The starting design is a 68-residue helical minibinder that lays its third helix across a DUF3024 domain-containing protein from Paenibacillaceae. Every structure and outcome described here is a computed prediction, and none has been measured.

Target sequence: MDPFTIRRLGKLLDGYIDLKVPREVRASVRLKYAWDGDRLTLSEERPDYGSRQWTRTAIAQFRLERGIWSVYALDDDGEWSLVPSITPCPDFERQLERVELDREGVFWTSPALIN

Starting binder: MTEEEDKIAFKIAEYLLDKAKNEPLSEKEKEEIRKIIKVLRVLAKKSGNYYRAYVVEDLANAIEKELN

The two are predicted to dock like this:
Amino acid sequence: MDPFTIRRLGKLLDGYIDLKVPREVRASVRLKYAWDGDRLTLSEERPDYGSRQWTRTAIAQFRLERGIWSVYALDDDGEWSLVPSITPCPDFERQLERVELDREGVFWTSPALIN
Amino acid sequence: MTEEEDKIAFKIAEYLLDKAKNEPLSEKEKEEIRKIIKVLRVLAKKSGNYYRAYVVEDLANAIEKELN
Repeated sequence: MDPFTIRRLGKLLDGYIDLKVPREVRASVRLKYAWDGDRLTLSEERPDYGSRQWTRTAIAQFRLERGIWSVYALDDDGEWSLVPSITPCPDFERQLERVELDREGVFWTSPALIN
Repeated sequence: MTEEEDKIAFKIAEYLLDKAKNEPLSEKEKEEIRKIIKVLRVLAKKSGNYYRAYVVEDLANAIEKELN
């Protein structure tokens, strides 16, 4: 991934995260992202109250191939699967909006919101 | 549910966790706290903010562990 794209998407994701995670809860949950080649993984971190360590759980993965962003979620087996309702497209901001909308309920799976 | 109501639920959950960790509690007090936890979980389901709801549920679980 080229440095310009990394910087541009980093600023966009920082803004998204800032709005998504209210300041008062940041001692209890963090949302972070990491690059691995042309793959960008969005992850959630929570404190393990027993061990004083943070546990990381992957939420979504964005994969760039030939200018097209595909969006993956973890399935029940812990494997990355392409999300059917999210058609691959060149616009990363649109793909992030689709993750936020989460029409299939596969990204934001907090027990408080599942039922 | 309003942003203010979500913040109040979070503060109650924080208070109860601190209380459960730092004070000896009678069985009657523990049962009262368990009833409040049920209300907090209902409020978390109605929250307008994903991460406020999530943290309230997480605190509720932590409080229950302290109560045994």

On that third helix, Tyr50 rests against the target's Trp108, Ser110 and Leu113, while Tyr51 and Tyr54 hydrogen-bond to the target's Glu44. The binder's Arg52 and Asp58 form salt bridges with the target's Glu24 and Arg46, respectively. From the first helix, Lys7 and Phe10 reach the target's Glu24 and Val25. Each round makes swaps in the best design so far, called the parent.

Round 1 changes phenylalanine 10 to glutamate and alanine 62 to glutamate. The old residues touch the target's Val25 and Tyr49, respectively. The variant ranks lower, and its position on the target is uncertain. Putting charges at nonpolar contacts is a plausible cause, though neither swap is tested alone.

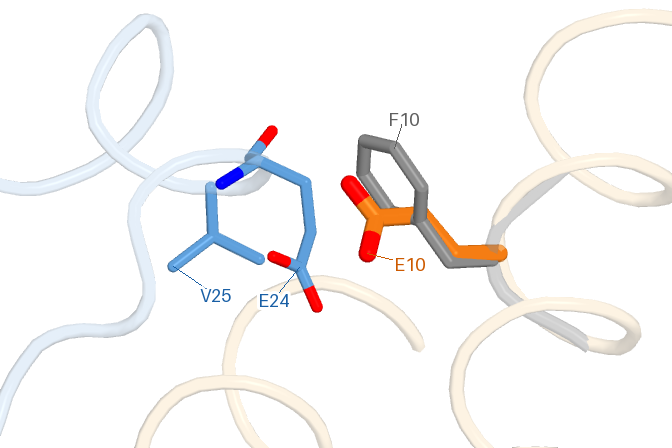
Phenylalanine 10 to glutamate, overlaid on the parent's pose, with the old side chain gray, the new one orange and the target's Glu24 and Val25 blue. These views use one predicted model apiece and draw its polar contacts as dashes; a bond that most other predictions lack is treated as absent in the text.

Round 2 takes alanine 44 to phenylalanine, asparagine 49 to tyrosine, tyrosine 51 to glutamine and tyrosine 54 to asparagine. Ala44 grazes the target's Ala112, Asn49 meets its Pro22, and both tyrosines engage its Glu44 and surrounding residues. Together these swaps are expected to hurt. No reliable pose emerges, so lost aromatic packing is only a likely explanation.

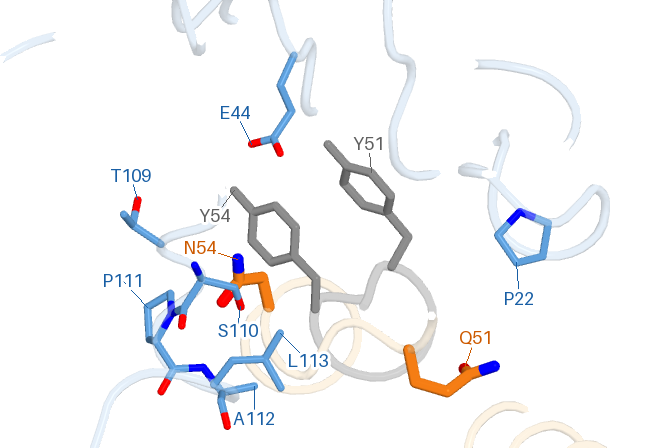
Tyrosine 51 to glutamine and tyrosine 54 to asparagine, overlaid on the parent's pose near the target's Pro22, Glu44 and Ser110.

Round 3 swaps glutamate 57 to leucine and leucine 59 to histidine, both on the third helix. Glu57 lies against the target's Ala112, and Leu59 just reaches its Tyr49. The modelled interaction gets stronger, making this the new parent. Leu57 covers both Ala112 and Leu113 in a target loop, while His59 only brushes the target's Ser28. Leucine probably suits that greasy patch better than a charge does, but this round cannot separate the swaps.

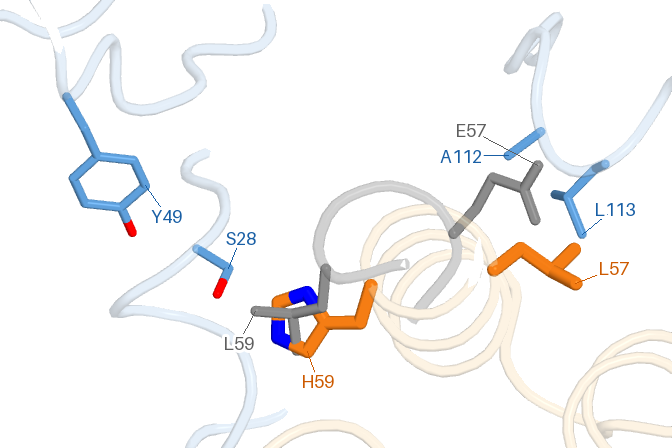
Glutamate 57 to leucine and leucine 59 to histidine, with the target's Ser28, Tyr49, Ala112 and Leu113.

Round 4 changes tyrosine 54 to threonine. In the parent, this ring hydrogen-bonds to the target's Glu44 and leans on its Arg46 and Ser110. The variant outperforms in silico and is carried forward. Thr54 hydrogen-bonds to Arg46 and fits against the target's Ser110 and Leu113. The binder's Leu17, Tyr51 and Val55 also gain contacts, suggesting that a smaller side chain lets the surfaces settle closer.

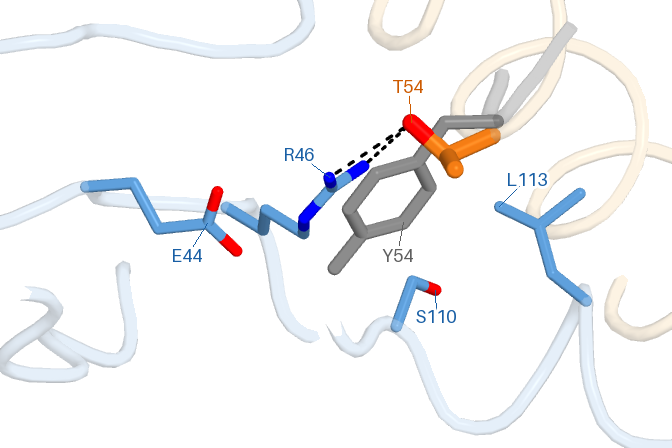
Tyrosine 54 to threonine among the target's Glu44, Arg46, Ser110 and Leu113.

Round 5 pairs phenylalanine 10 to valine with histidine 59 to arginine. Phe10 covers the target's Glu24 and Val25, while His59 skims its Ser28 and Tyr49. The ranking hardly moves, so the parent stays. Val10 keeps the same partners, apparently without needing a ring, and Arg59 hydrogen-bonds to Ser28.

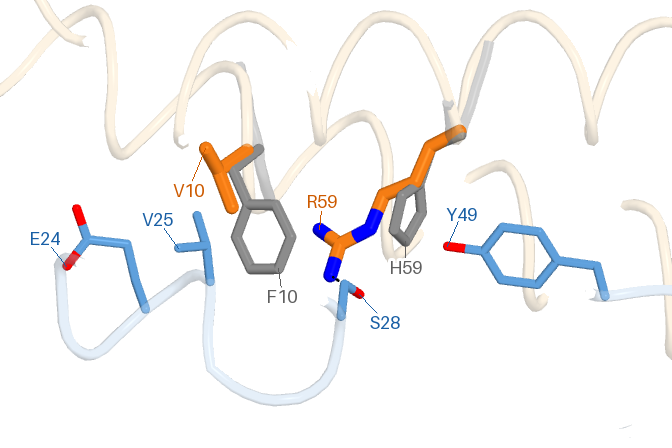
Phenylalanine 10 to valine and histidine 59 to arginine, with the target's Glu24, Val25, Ser28 and Tyr49.

Round 6 returns histidine 59 to leucine, at the same light contact with the target's Ser28 and Tyr49. The result is about level, and histidine is kept. Leu59 settles against Tyr49 to no evident benefit, which points to Leu57 as the useful swap in round 3.

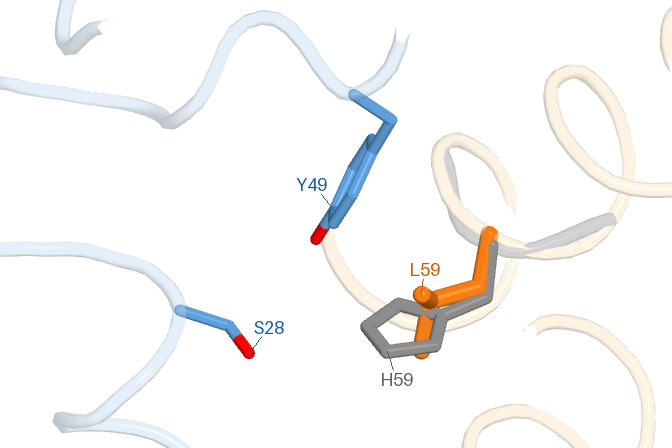
Histidine 59 to leucine beside the target's Ser28 and Tyr49.

Round 7 switches lysine 35 to glutamate, at a second-helix position with no lasting target contact. It ranks about the same and is not kept. Glutamate also stays clear of the target, which probably explains why reversing the charge matters so little.

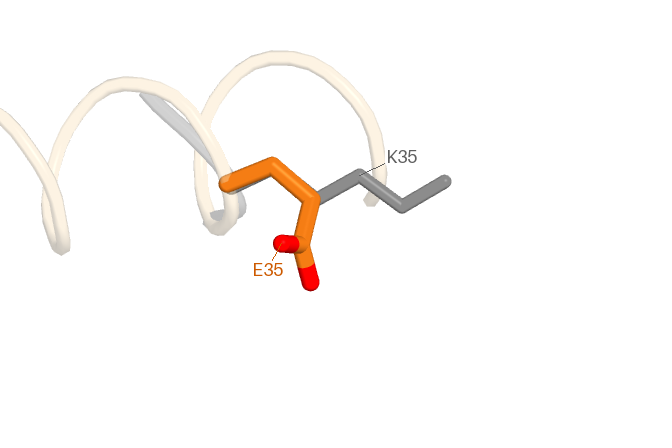
Lysine 35 to glutamate, with no target residue near enough to draw.

Round 8 changes threonine 54 to tryptophan, replacing the residue that bonds to the target's Arg46 and touches its Ser110 and Leu113. The modelled interaction gets much weaker. Trp54 contacts the target's Glu44, Arg46 and Ser110 but lacks the hydrogen bond, and the contacts that Leu17, Tyr51 and Val55 gained in round 4 disappear. Bulk here seems to prop the interface apart.

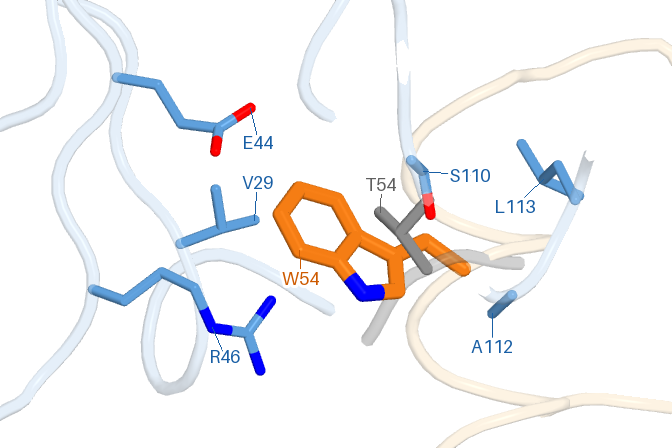
Threonine 54 to tryptophan near the target's Glu44, Arg46, Ser110 and Leu113.

Round 9 combines phenylalanine 10 to arginine, arginine 52 to alanine, valine 55 to alanine and alanine 62 to glycine. The first three line the target stretch from Pro22 to Val29, and Ala62 meets the target's Tyr49. This set underperforms in silico. Arg10 touches only the target's Glu24, the new alanines scarcely reach the surface, and Gly62 loses its contact. Thinner packing and the missing Arg52 salt bridge may both contribute.

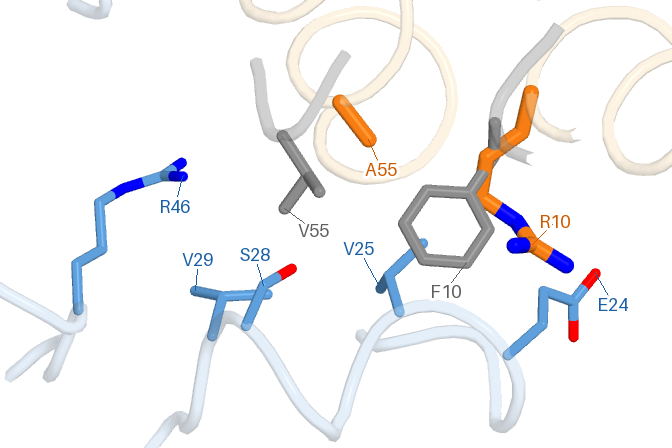
Valine 55 to alanine and phenylalanine 10 to arginine, facing the target's Glu24, Val25, Ser28 and Val29.

Round 10 swaps arginine 52 to tyrosine. The arginine rests on the target's Pro22 and pairs with its Glu24. This swap is expected to help, and it enters the parent. Tyr52 keeps Pro22, adds the target's Val25 and hydrogen-bonds to Glu24, while the binder's Lys7 takes over the salt bridge. The ring likely adds nonpolar coverage without leaving the acid unpaired.

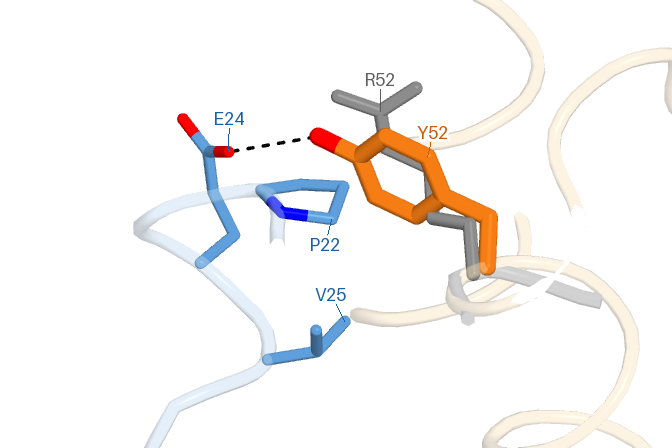
Arginine 52 to tyrosine against the target's Pro22, Glu24 and Val25.

Round 11 brings phenylalanine 10 to valine, lysine 21 to methionine, lysine 45 to arginine and asparagine 49 to isoleucine. Phe10 sits on the target's Glu24 and Val25, and Lys21 bonds to the backbone of its Tyr49. Lys45 now has no steady partner, and Asn49 grazes the target's Pro22. The combination ranks higher and becomes the parent. Arg45, on the second helix, hydrogen-bonds to the target backbone at Ala112, Leu113 and Asn115. Val10 keeps Val25, while Met21 and Ile49 make only glancing contact. Arginine's broad, hydrogen-donating tip is an appealing explanation, but no variant isolates it.

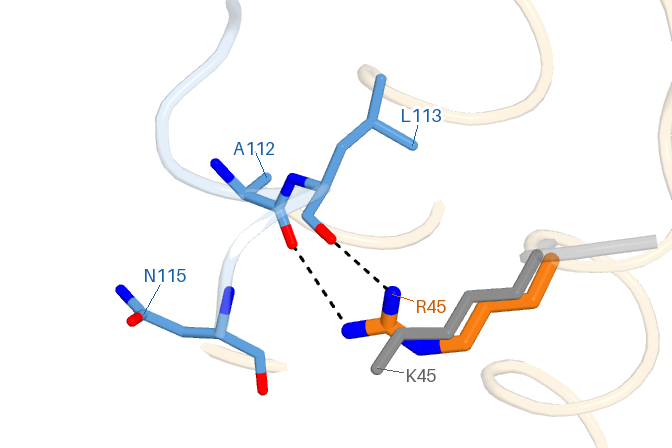
Lysine 45 to arginine beside the target's Ala112, Leu113 and Asn115.

Round 12 changes lysine 7 to glutamine and tyrosine 52 to phenylalanine. Both old residues hold the target's Glu24, by a salt bridge and a hydrogen bond respectively. The modelled interaction weakens. Gln7 offers a neutral hydrogen bond, and Phe52 keeps the packing but has no hydroxyl. Glu24 is probably less well satisfied, though each swap's share is unknown.

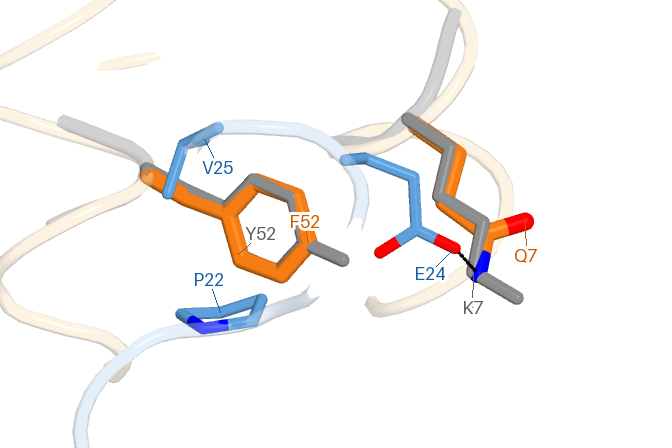
Tyrosine 52 to phenylalanine and lysine 7 to glutamine around the target's Pro22, Glu24 and Val25.

Round 13 takes tyrosine 51 to leucine, tyrosine 52 to lysine, threonine 54 to tyrosine and histidine 59 to arginine. In order, the old residues hydrogen-bond to the target's Glu44, Glu24, Arg46 and Tyr49. The variant ranks far lower and cannot be placed with confidence. There are no contacts to interpret, but removing the rings at 51 and 52 while restoring bulk at 54 plausibly disrupts the centre of the interface.

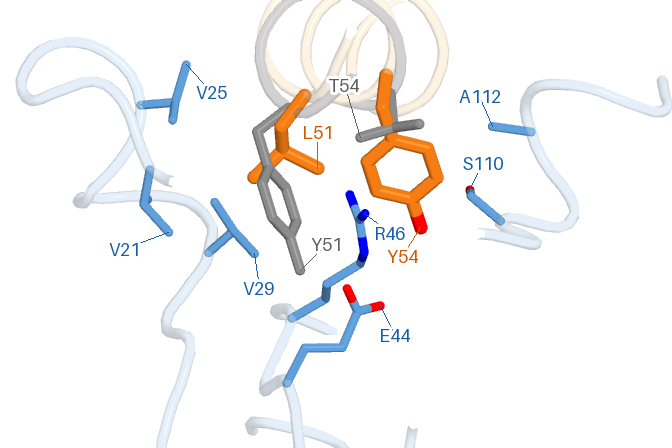
Tyrosine 51 to leucine and threonine 54 to tyrosine, overlaid on the parent's pose near the target's Val21, Val29, Glu44 and Arg46.

Round 14 swaps valine 10 to alanine, where the first helix meets the target's Val25. It underperforms the parent in silico. Ala10 hardly reaches Val25, and the binder's Tyr51 and Thr54 lose their hold on the target's Arg46. A methyl group appears too short to support this side of the interface.

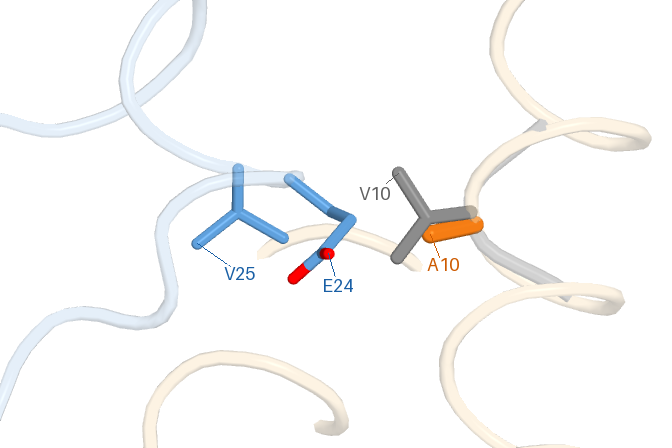
Valine 10 to alanine next to the target's Glu24 and Val25.

Round 15 joins leucine 17 to phenylalanine with aspartate 58 to serine. Leu17 touches the target's Tyr49, and Asp58 pairs with its Arg46. The pair is expected to hurt. Phe17 still meets Tyr49, but Ser58 only brushes Arg46, so the lost salt bridge is the likelier, if unproven, cause.

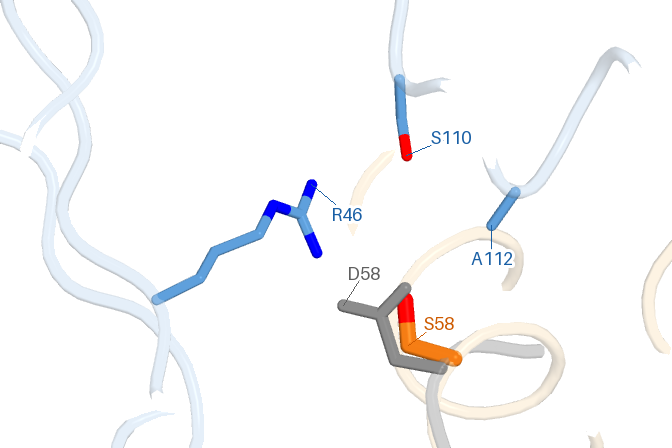
Aspartate 58 to serine near the target's Arg46, Ser110 and Ala112.

Round 16 changes lysine 7 to glutamate, valine 10 to tyrosine, leucine 17 to phenylalanine and histidine 59 to isoleucine. Lys7 and Val10 engage the target's Glu24 and Val25, while the other two meet its Tyr49. The design ranks lower. Tyr10 adds a hydrogen bond to the target's Ser28 and Phe17 keeps its contact, but Ile59 cannot hydrogen-bond to Tyr49, and Glu7 puts a negative charge beside Glu24. That repulsion may outweigh any gains.

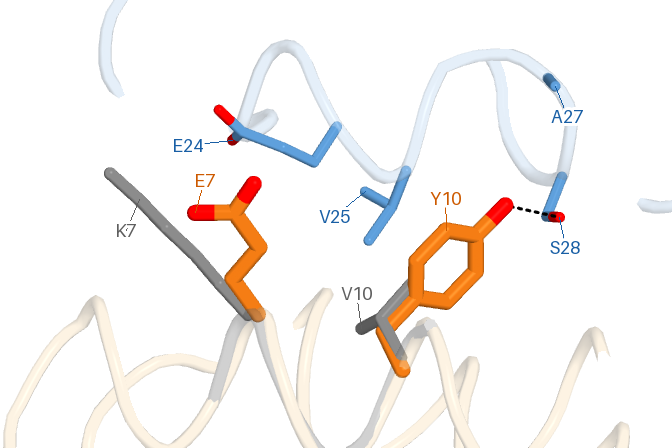
Valine 10 to tyrosine and lysine 7 to glutamate, with the target's Glu24, Val25, Ala27 and Ser28.

Round 17 swaps threonine 54 to serine, at the contact with the target's Arg46, Ser110 and Leu113. The prediction is essentially unchanged, and threonine stays. Ser54 retains the hydrogen bond to Arg46 and the contact with Leu113, suggesting that small size and a hydroxyl matter more than threonine's methyl group.

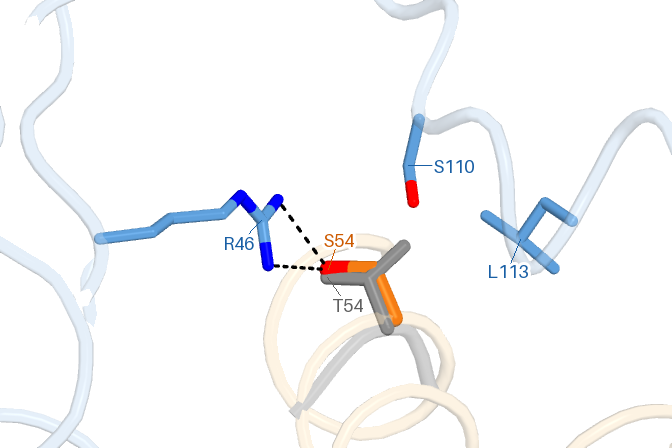
Threonine 54 to serine among the target's Arg46, Ser110 and Leu113.

The best design overall is the one from round 11: MTEEEDKIAVKIAEYLLDKAMNEPLSEKEKEEIRKIIKVLRVLARKSGIYYYATVVLDHANAIEKELN

It ranks far higher than the start and has a confidently predicted interface. The swaps it carries are Val10, Met21, Arg45, Ile49, Tyr52, Thr54, Leu57 and His59.

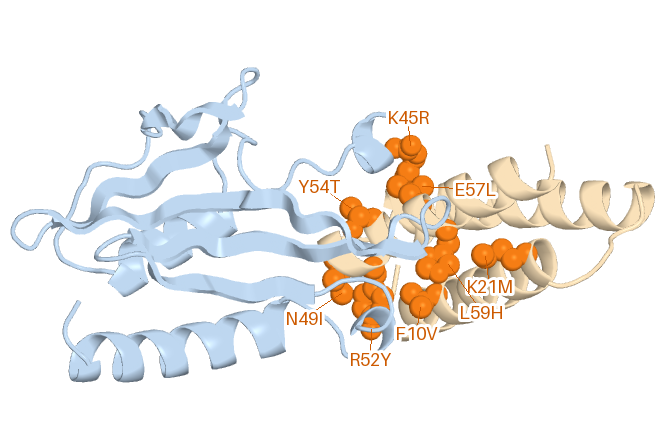
The final complex, with the target pale blue, the binder pale orange and the side chains that differ from the start as orange spheres.

For this target, the predictions favor a binder whose third helix carries most of the interface. Tyr50 and Tyr51 pack around the target's Trp108, with Tyr51 bonding to its Glu44, and Tyr52 covers its Pro22 and Val25 while bonding to Glu24. The target's Arg46 is best met by a small hydroxyl side chain at binder position 54 and an aspartate at 58. Nonpolar residues suit 55 and 57, as does something larger than alanine, such as valine, at 10. At the edges, the favored design has a positive charge at 7 and an arginine at 45, though neither is tested alone. Positions 35 and 59 appear tolerant.

The predictions argue against a large ring at 54 or alanine at 10. Less directly, since these swaps come in groups, they also discourage acids facing the target's Glu24 and Val25, stripping the rings from 51 and 52, and giving up the salt bridge at 58.